Researcher: The target is a bacterial glutathione S-transferase domain, and the binder is a 71-residue minibinder.

Target sequence: MLLHIISPTEWQQAVAAGEYRPASLADEGFIHCSTPEQVLTPANSFYRGQANLQLLCIDPALLNAKLVYEDCYETGMQFPHIYGPLNLDAVYKIVEFPVNSDGTFDLPKLD

Starting binder: GPEEDARTYEQLRREVAEALRILEARGPNSKAYRMLRERSERLFQKYERGEITIKMLARRIRFLARVALSM

Co-folded model of the target and the binder:
């Protein structure tokens, strides 16, 4: 499975539009995703202290756009990137992603 | 534009310098310190060569710095 951190507002906009096109698609050419083993790294880096977030659970077999695992960041970690809009039928579950009192995140139950 | 891009570039250089100061205070010449110093310079060079945009540089530098600080 792939995970993507999103706000409810962003998800509502995607549903209304019929596909998800975040700013990163225009700015960088792809949508940022993570595996369950990776997701806390970007969460604690970019989303620290942010409430009211969700995780999209994405089936990579259902993606219309190309999926590439690559290390664009020089971290030594290869992250999954979706090179195009996210088709909404690839999203099979949405889970709440609550922030801890210290501003960090824990991996929620994904099942 | 070019003026805003130059300001962002200088801000990213300052952010890396601050992260390096934090890492050095935790312990001189750590693996995290060396990684951030060496690999951030590769990202800046990619930008200077026109291989990535300023927005790509900002995302990549900030992620790299956060990873180093979490090591």
């Amino acid at each position: 499975m792939l995970l993507h951190i999103i706000s409810p507002t962003e998800w509502q906009q995607a549903v209304a539009a019929g596909e998800y096109r975040p700013a990163s698609l225009a700015d960088e050419g792809f949508i940022h995703c993570s595996t369950p083993e990776q997701v806390l790294t970007p969460a604690n880096s970019f989303y620290r202290g942010q409430a009211n977030l969700q995780l999209l659970c994405i089936d990579p077999a259902l993606l219309n756009a190309k999926l590439v695992y690559e290390d664009c960041y020089e971290t030594g970690m290869q992250f999954p990137h979706i090179y195009g809009p996210l088709n909404l039928d690839a999203v099979y579950k949405i889970v709440e992603f609550p922030v801890n009192s210290d501003g960090t995140f824990d991996l929620p139950k994904l099942d | 534009g070019p003026e805003e891009d130059a300001r962002t570039y200088e801000q990213l250089r300052r952010e890396v310098a601050e992260a390096l100061r934090i890492l050095e205070a935790r312990g001189p010449n750590s693996k995290a310190y060396r990684m951030l110093r060496e690999r951030s310079e590769r990202l800046f060079q990619k930008y200077e060569r026109g291989e990535i945009t300023i927005k790509m540089l900002a995302r990549r530098i900030r992620f790299l710095a956060r990873v180093a600080l979490s090591m």

Where do they meet?

Modeller: The site spans the target's helical residues Asp27, Glu28, Thr41, Pro42, Ser45 and Phe46, loop residues His32, Cys72 to Thr75 and Met77, and strand residue Phe79. The binder's second helix faces Glu74, and its third covers the rest. Nothing here is measured in a lab: the structures are computed, and each effect is judged from the predicted interface. Every variant is compared with the template, the best design so far.

Researcher: True or false: Lys55Asn costs the binder some predicted binding.

Modeller: True, binding is predicted to drop. Lys55, on the third helix, forms a salt bridge with target Asp27. Asparagine is shorter and uncharged, so it probably cannot replace that pairing, though the variant has no reliable pose to inspect.

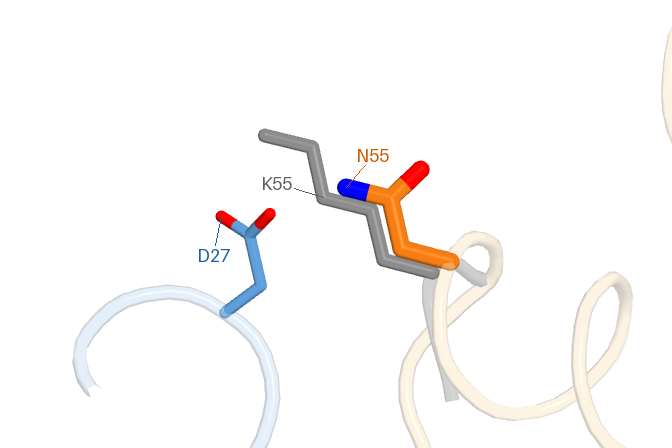
Lys55Asn beside target Asp27, with the old side chain gray, the new one orange and the target's residues blue. Only one of the repeated predictions is pictured each time, with dashes for its possible hydrogen bonds; the text goes by what most predictions agree on, which may be fewer bonds.

Researcher: With Arg39Lys, Thr53Tyr and Phe63Val, would you expect a stronger or weaker binder?

Modeller: Much weaker, by prediction, and without a dependable pose. In the template, Arg39 on the second helix hydrogen-bonds to the backbone of target Glu74, and loop residue Thr53 grazes target Asp27. Phe63, on the third helix, nestles among the target's Thr41, Pro42, Ser45, Phe46, Tyr73, Thr75 and Phe79. Valine would plausibly underfill that pocket, but the three effects cannot be separated.

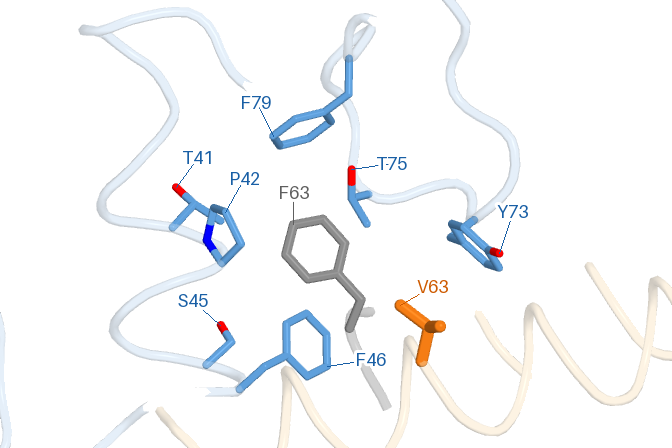
Phe63Val among target Thr41, Pro42, Ser45, Phe46, Tyr73, Thr75 and Phe79.

Researcher: Suppose someone swaps in Arg39Leu alone. Is that an upgrade?

Modeller: No, a large predicted downgrade, leaving the binder's placement uncertain. Leucine's side chain cannot hydrogen-bond to the backbone of target Glu74, and a bulky hydrophobic group may suit that polar spot poorly.

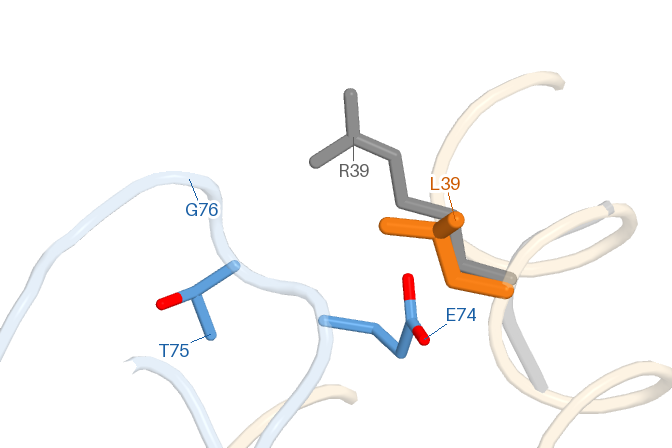
Arg39Leu overlaid on the template's pose, near target Glu74, Thr75 and Gly76.

Researcher: True or false: Arg66Gly gives up some binding.

Modeller: False; predicted binding is retained. Arg66, on the third helix, rests against target Ser45, which glycine hardly reaches. The arginine's contact therefore seems to add little. The template stays.

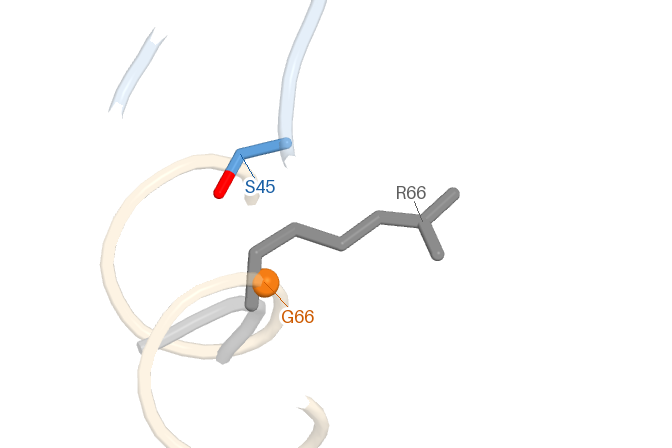
Arg66Gly beside target Ser45.

Researcher: Do Arg42His, Leu43Trp and Arg59Lys together make a stronger or weaker binder?

Modeller: Far weaker, as modelled. On the template's second helix, Arg42 forms a salt bridge with target Glu74, and Leu43 lies against the same residue. On the third, Arg59 hydrogen-bonds to target His32 and touches target Phe46. Lost polar bonds or crowding by tryptophan could be responsible, but there is no trustworthy pose, and no mutation can be singled out.

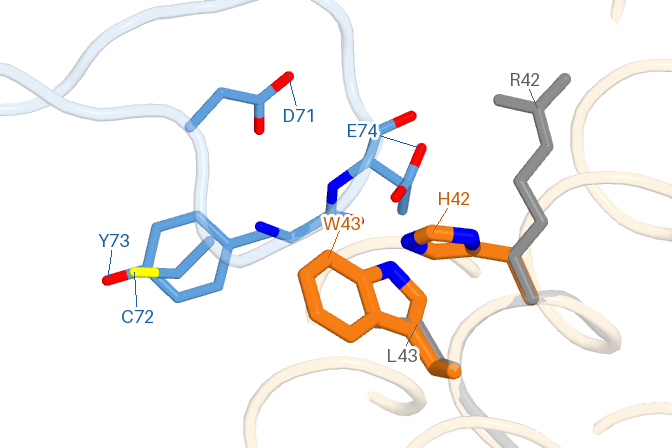
Leu43Trp and Arg42His overlaid on the template's pose, near target Asp71, Cys72, Tyr73 and Glu74.

Researcher: Would Arg39Asn be an upgrade?

Modeller: No, more of a wash in the prediction, so the template keeps arginine. Asparagine preserves both the packing against target Glu74 and the hydrogen bond to its backbone. That suggests this position needs neither arginine's length nor its charge.

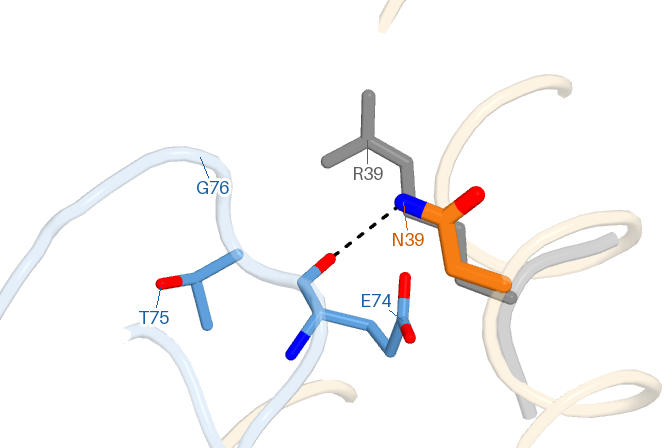
Arg39Asn near target Glu74, Thr75 and Gly76.

Researcher: True or false: Arg66Asp costs some binding.

Modeller: False; it gains predicted binding. Aspartate still lies against target Ser45 and adds a hydrogen bond to it. A carboxylate is a good partner for a serine hydroxyl, which may explain the gain, even though binder Lys55 loses its packing against target Asp27. This variant becomes the template.

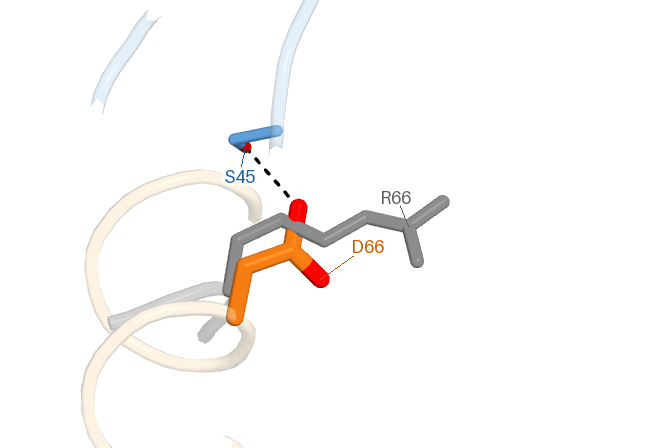
Arg66Asp beside target Ser45.

Researcher: If Arg42Asn, Leu64Tyr and Asp66His are made, is the result stronger or weaker?

Modeller: Much weaker is the prediction, with no clear docking position. The mutations remove Arg42's salt bridge to target Glu74, enlarge a third-helix residue that sits against target Thr75, and replace the aspartate bonded to target Ser45. Any of these could contribute.

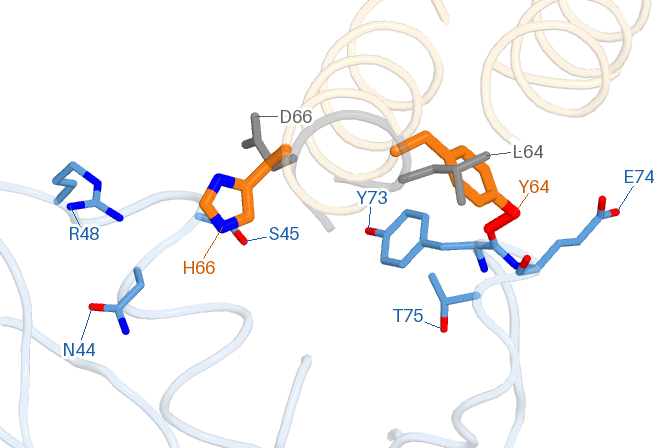
Leu64Tyr and Asp66His near target Asn44, Ser45, Arg48, Tyr73, Glu74 and Thr75.

Researcher: Suppose Val67His goes in. Does that upgrade binding?

Modeller: No, it is a computed downgrade. Val67, on the third helix, lies against target Thr75 and Met77, and histidine keeps the same neighbours, so the contacts do not explain the loss. A small nonpolar side chain may simply match those methyl-bearing residues better.

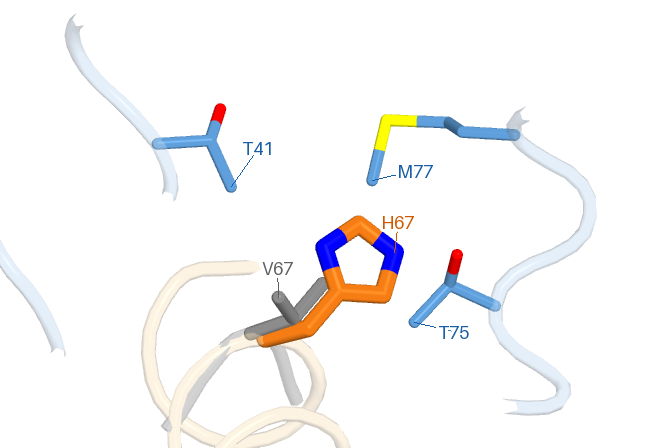
Val67His near target Thr41, Thr75 and Met77.

Researcher: True or false: Arg39Ile loses binding.

Modeller: True, a large loss is predicted, and the pose becomes unreliable. In this template, Arg39 hydrogen-bonds to the backbones of target Glu74 and Thr75. Like leucine, isoleucine probably puts hydrophobic bulk beside polar groups it cannot satisfy.

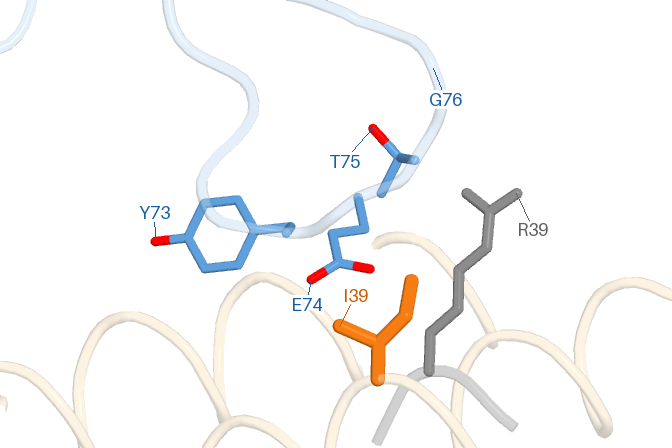
Arg39Ile near target Tyr73, Glu74, Thr75 and Gly76.

Researcher: Would you call Phe63Tyr stronger or weaker?

Modeller: Weaker, by prediction. Tyrosine touches the same pocket residues, and binder Arg59 even gains a hydrogen bond to target Tyr73, so the contacts offer no clear cause. Perhaps the added hydroxyl is costly to bury in a pocket that suits a plain aromatic ring.

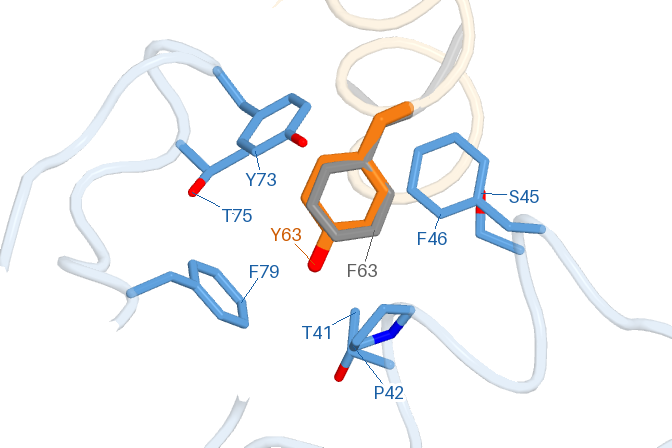
Phe63Tyr among target Thr41, Pro42, Ser45, Phe46, Tyr73, Thr75 and Phe79.

Researcher: Suppose someone swaps in Arg39Gly, Met56Gln and Arg59Met. Is that an upgrade?

Modeller: Yes, a large predicted upgrade, and it becomes the template. Gly39 gives up the backbone hydrogen bonds and only brushes target Glu74. Gln56, on the third helix, lies against target Glu28 as methionine does. Met59 loses arginine's hydrogen bond to target His32 and its salt bridge to Glu28, but packs against both residues and Phe46. Elsewhere, binder Met35 now meets target Thr75, and binder Leu64 meets target Glu74.

Glycine may let the helices settle closer to that loop, with snugger packing outweighing the lost polar bonds. The credit, however, belongs to the three mutations as a set.

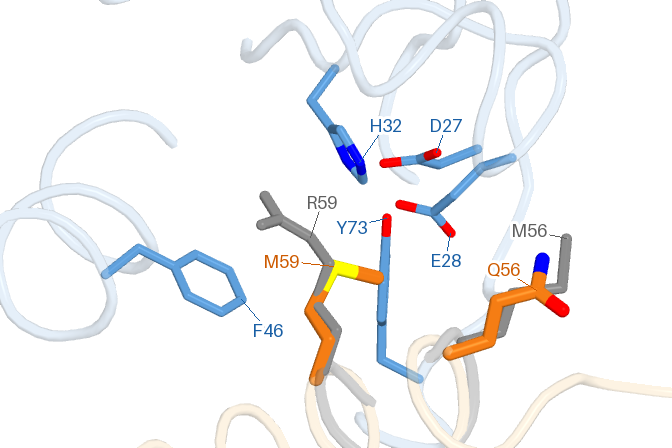
Arg59Met and Met56Gln near target Asp27, Glu28, His32, Phe46 and Tyr73.

Researcher: True or false: Leu43Ile, Met59Tyr and Asp66Arg together cost some binding.

Modeller: True, modelled binding falls. Ile43 keeps target Glu74 and adds Tyr73. Tyr59 hydrogen-bonds to target His32 but trades target Phe46 for Tyr73. Arg66 touches target Phe46 instead of bonding to Ser45, and binder Phe63 loses Ser45 too. Undoing the favorable Arg66Asp plausibly contributes, though this variant does not isolate it.

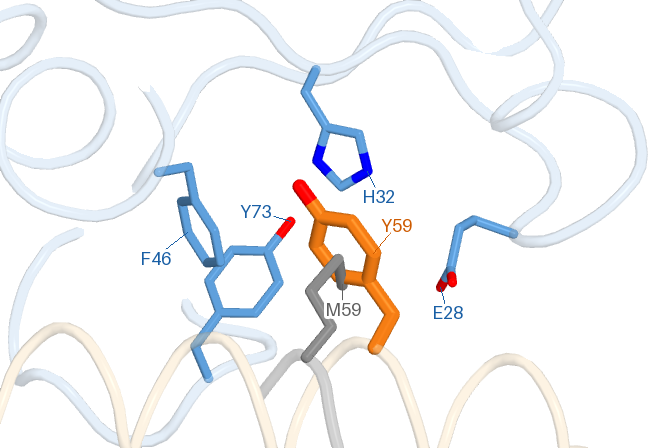
Met59Tyr near target Glu28, His32, Phe46 and Tyr73.

Researcher: With Asp66Ala alone, is the binder stronger or weaker?

Modeller: Weaker, as computed. Alanine's side chain cannot hydrogen-bond to target Ser45 and scarcely reaches it, while binder Phe63 also loses touch with that serine. This supports a useful role for the aspartate's bond.

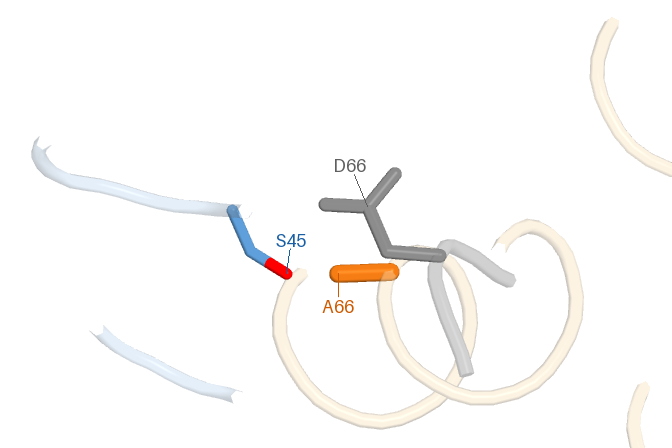
Asp66Ala beside target Ser45.

Researcher: And would Asp66Phe be an upgrade?

Modeller: No, predicted binding is about level, and the template keeps aspartate. The hydrogen bond goes, as does binder Phe63's contact with target Ser45, but the new ring spreads across target Thr41, Asn44 and Ser45. Broader packing apparently compensates in a way alanine cannot.

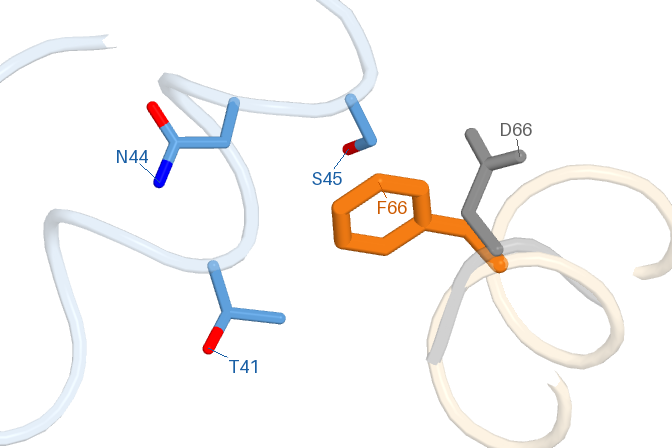
Asp66Phe near target Thr41, Asn44 and Ser45.

Researcher: True or false: Leu43Asn sacrifices some binding.

Modeller: True, predicted binding falls sharply, and no convincing pose emerges. Leu43 lies against target Glu74. Although glutamate is charged at its tip, its stem is nonpolar, and asparagine may cover it poorly. Leucine might also help hold the binder's helices together.

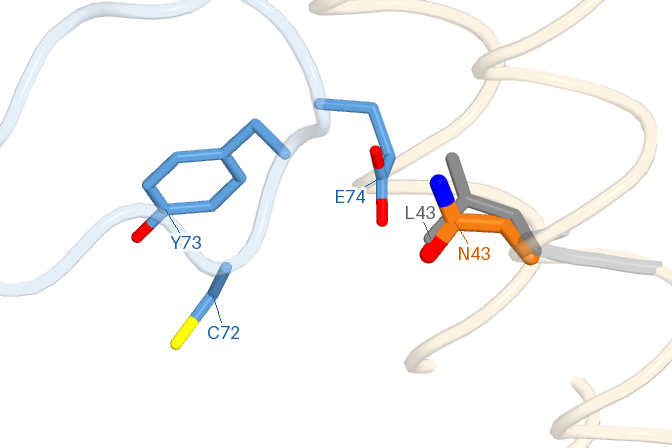
Leu43Asn overlaid on the template's pose, near target Cys72, Tyr73 and Glu74.

Researcher: If Val67Lys is made, is the result stronger or weaker?

Modeller: Far weaker, in the prediction. Lysine still touches target Thr75 and Met77, so the contacts alone do not account for it. Taken with histidine, it suggests that larger, polar side chains fit badly here, especially charged ones.

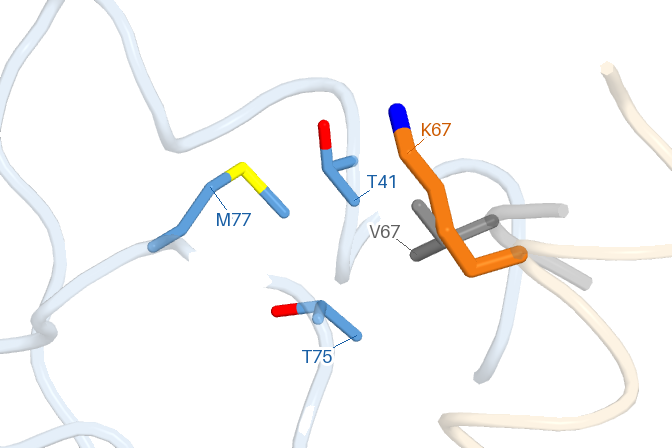
Val67Lys near target Thr41, Thr75 and Met77.

Researcher: Which design ranks best overall?

Modeller: The one carrying Arg39Gly, Met56Gln, Arg59Met and Arg66Asp. It ranks far above the start, and its interface is predicted with confidence.

Final binder: GPEEDARTYEQLRREVAEALRILEARGPNSKAYRMLREGSERLFQKYERGEITIKQLAMRIRFLADVALSM

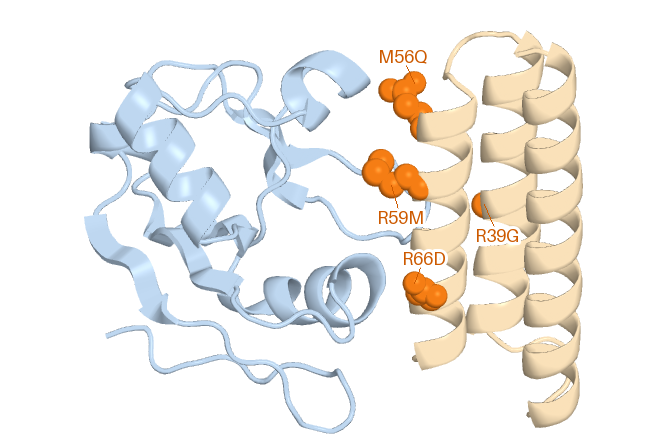
The whole final complex, with the target pale blue, the binder pale orange and the side chains that differ from the start as orange spheres.

Researcher: So what does this target want from a binder?

Modeller: The predictions favor a nonpolar core on the third helix: Phe63 in the pocket lined by target Phe46, Tyr73 and Phe79, with Leu64 and a compact Val67 against the target loop around Thr75. Basic residues meet the target's acids, with Lys55 pairing with Asp27, Arg42 with Glu74 and Arg60 with Glu28, though only Lys55 is varied alone. Binder Leu43 supplies nonpolar packing against target Glu74. Position 66 does best with an aspartate bonding to target Ser45, or comparably with a phenylalanine covering it. Gly39, Gln56 and Met59 are favored together.

The predictions argue against leucine or isoleucine at binder position 39, asparagine at 43 or 55, tyrosine at 63, alanine at 66, and histidine or lysine at 67.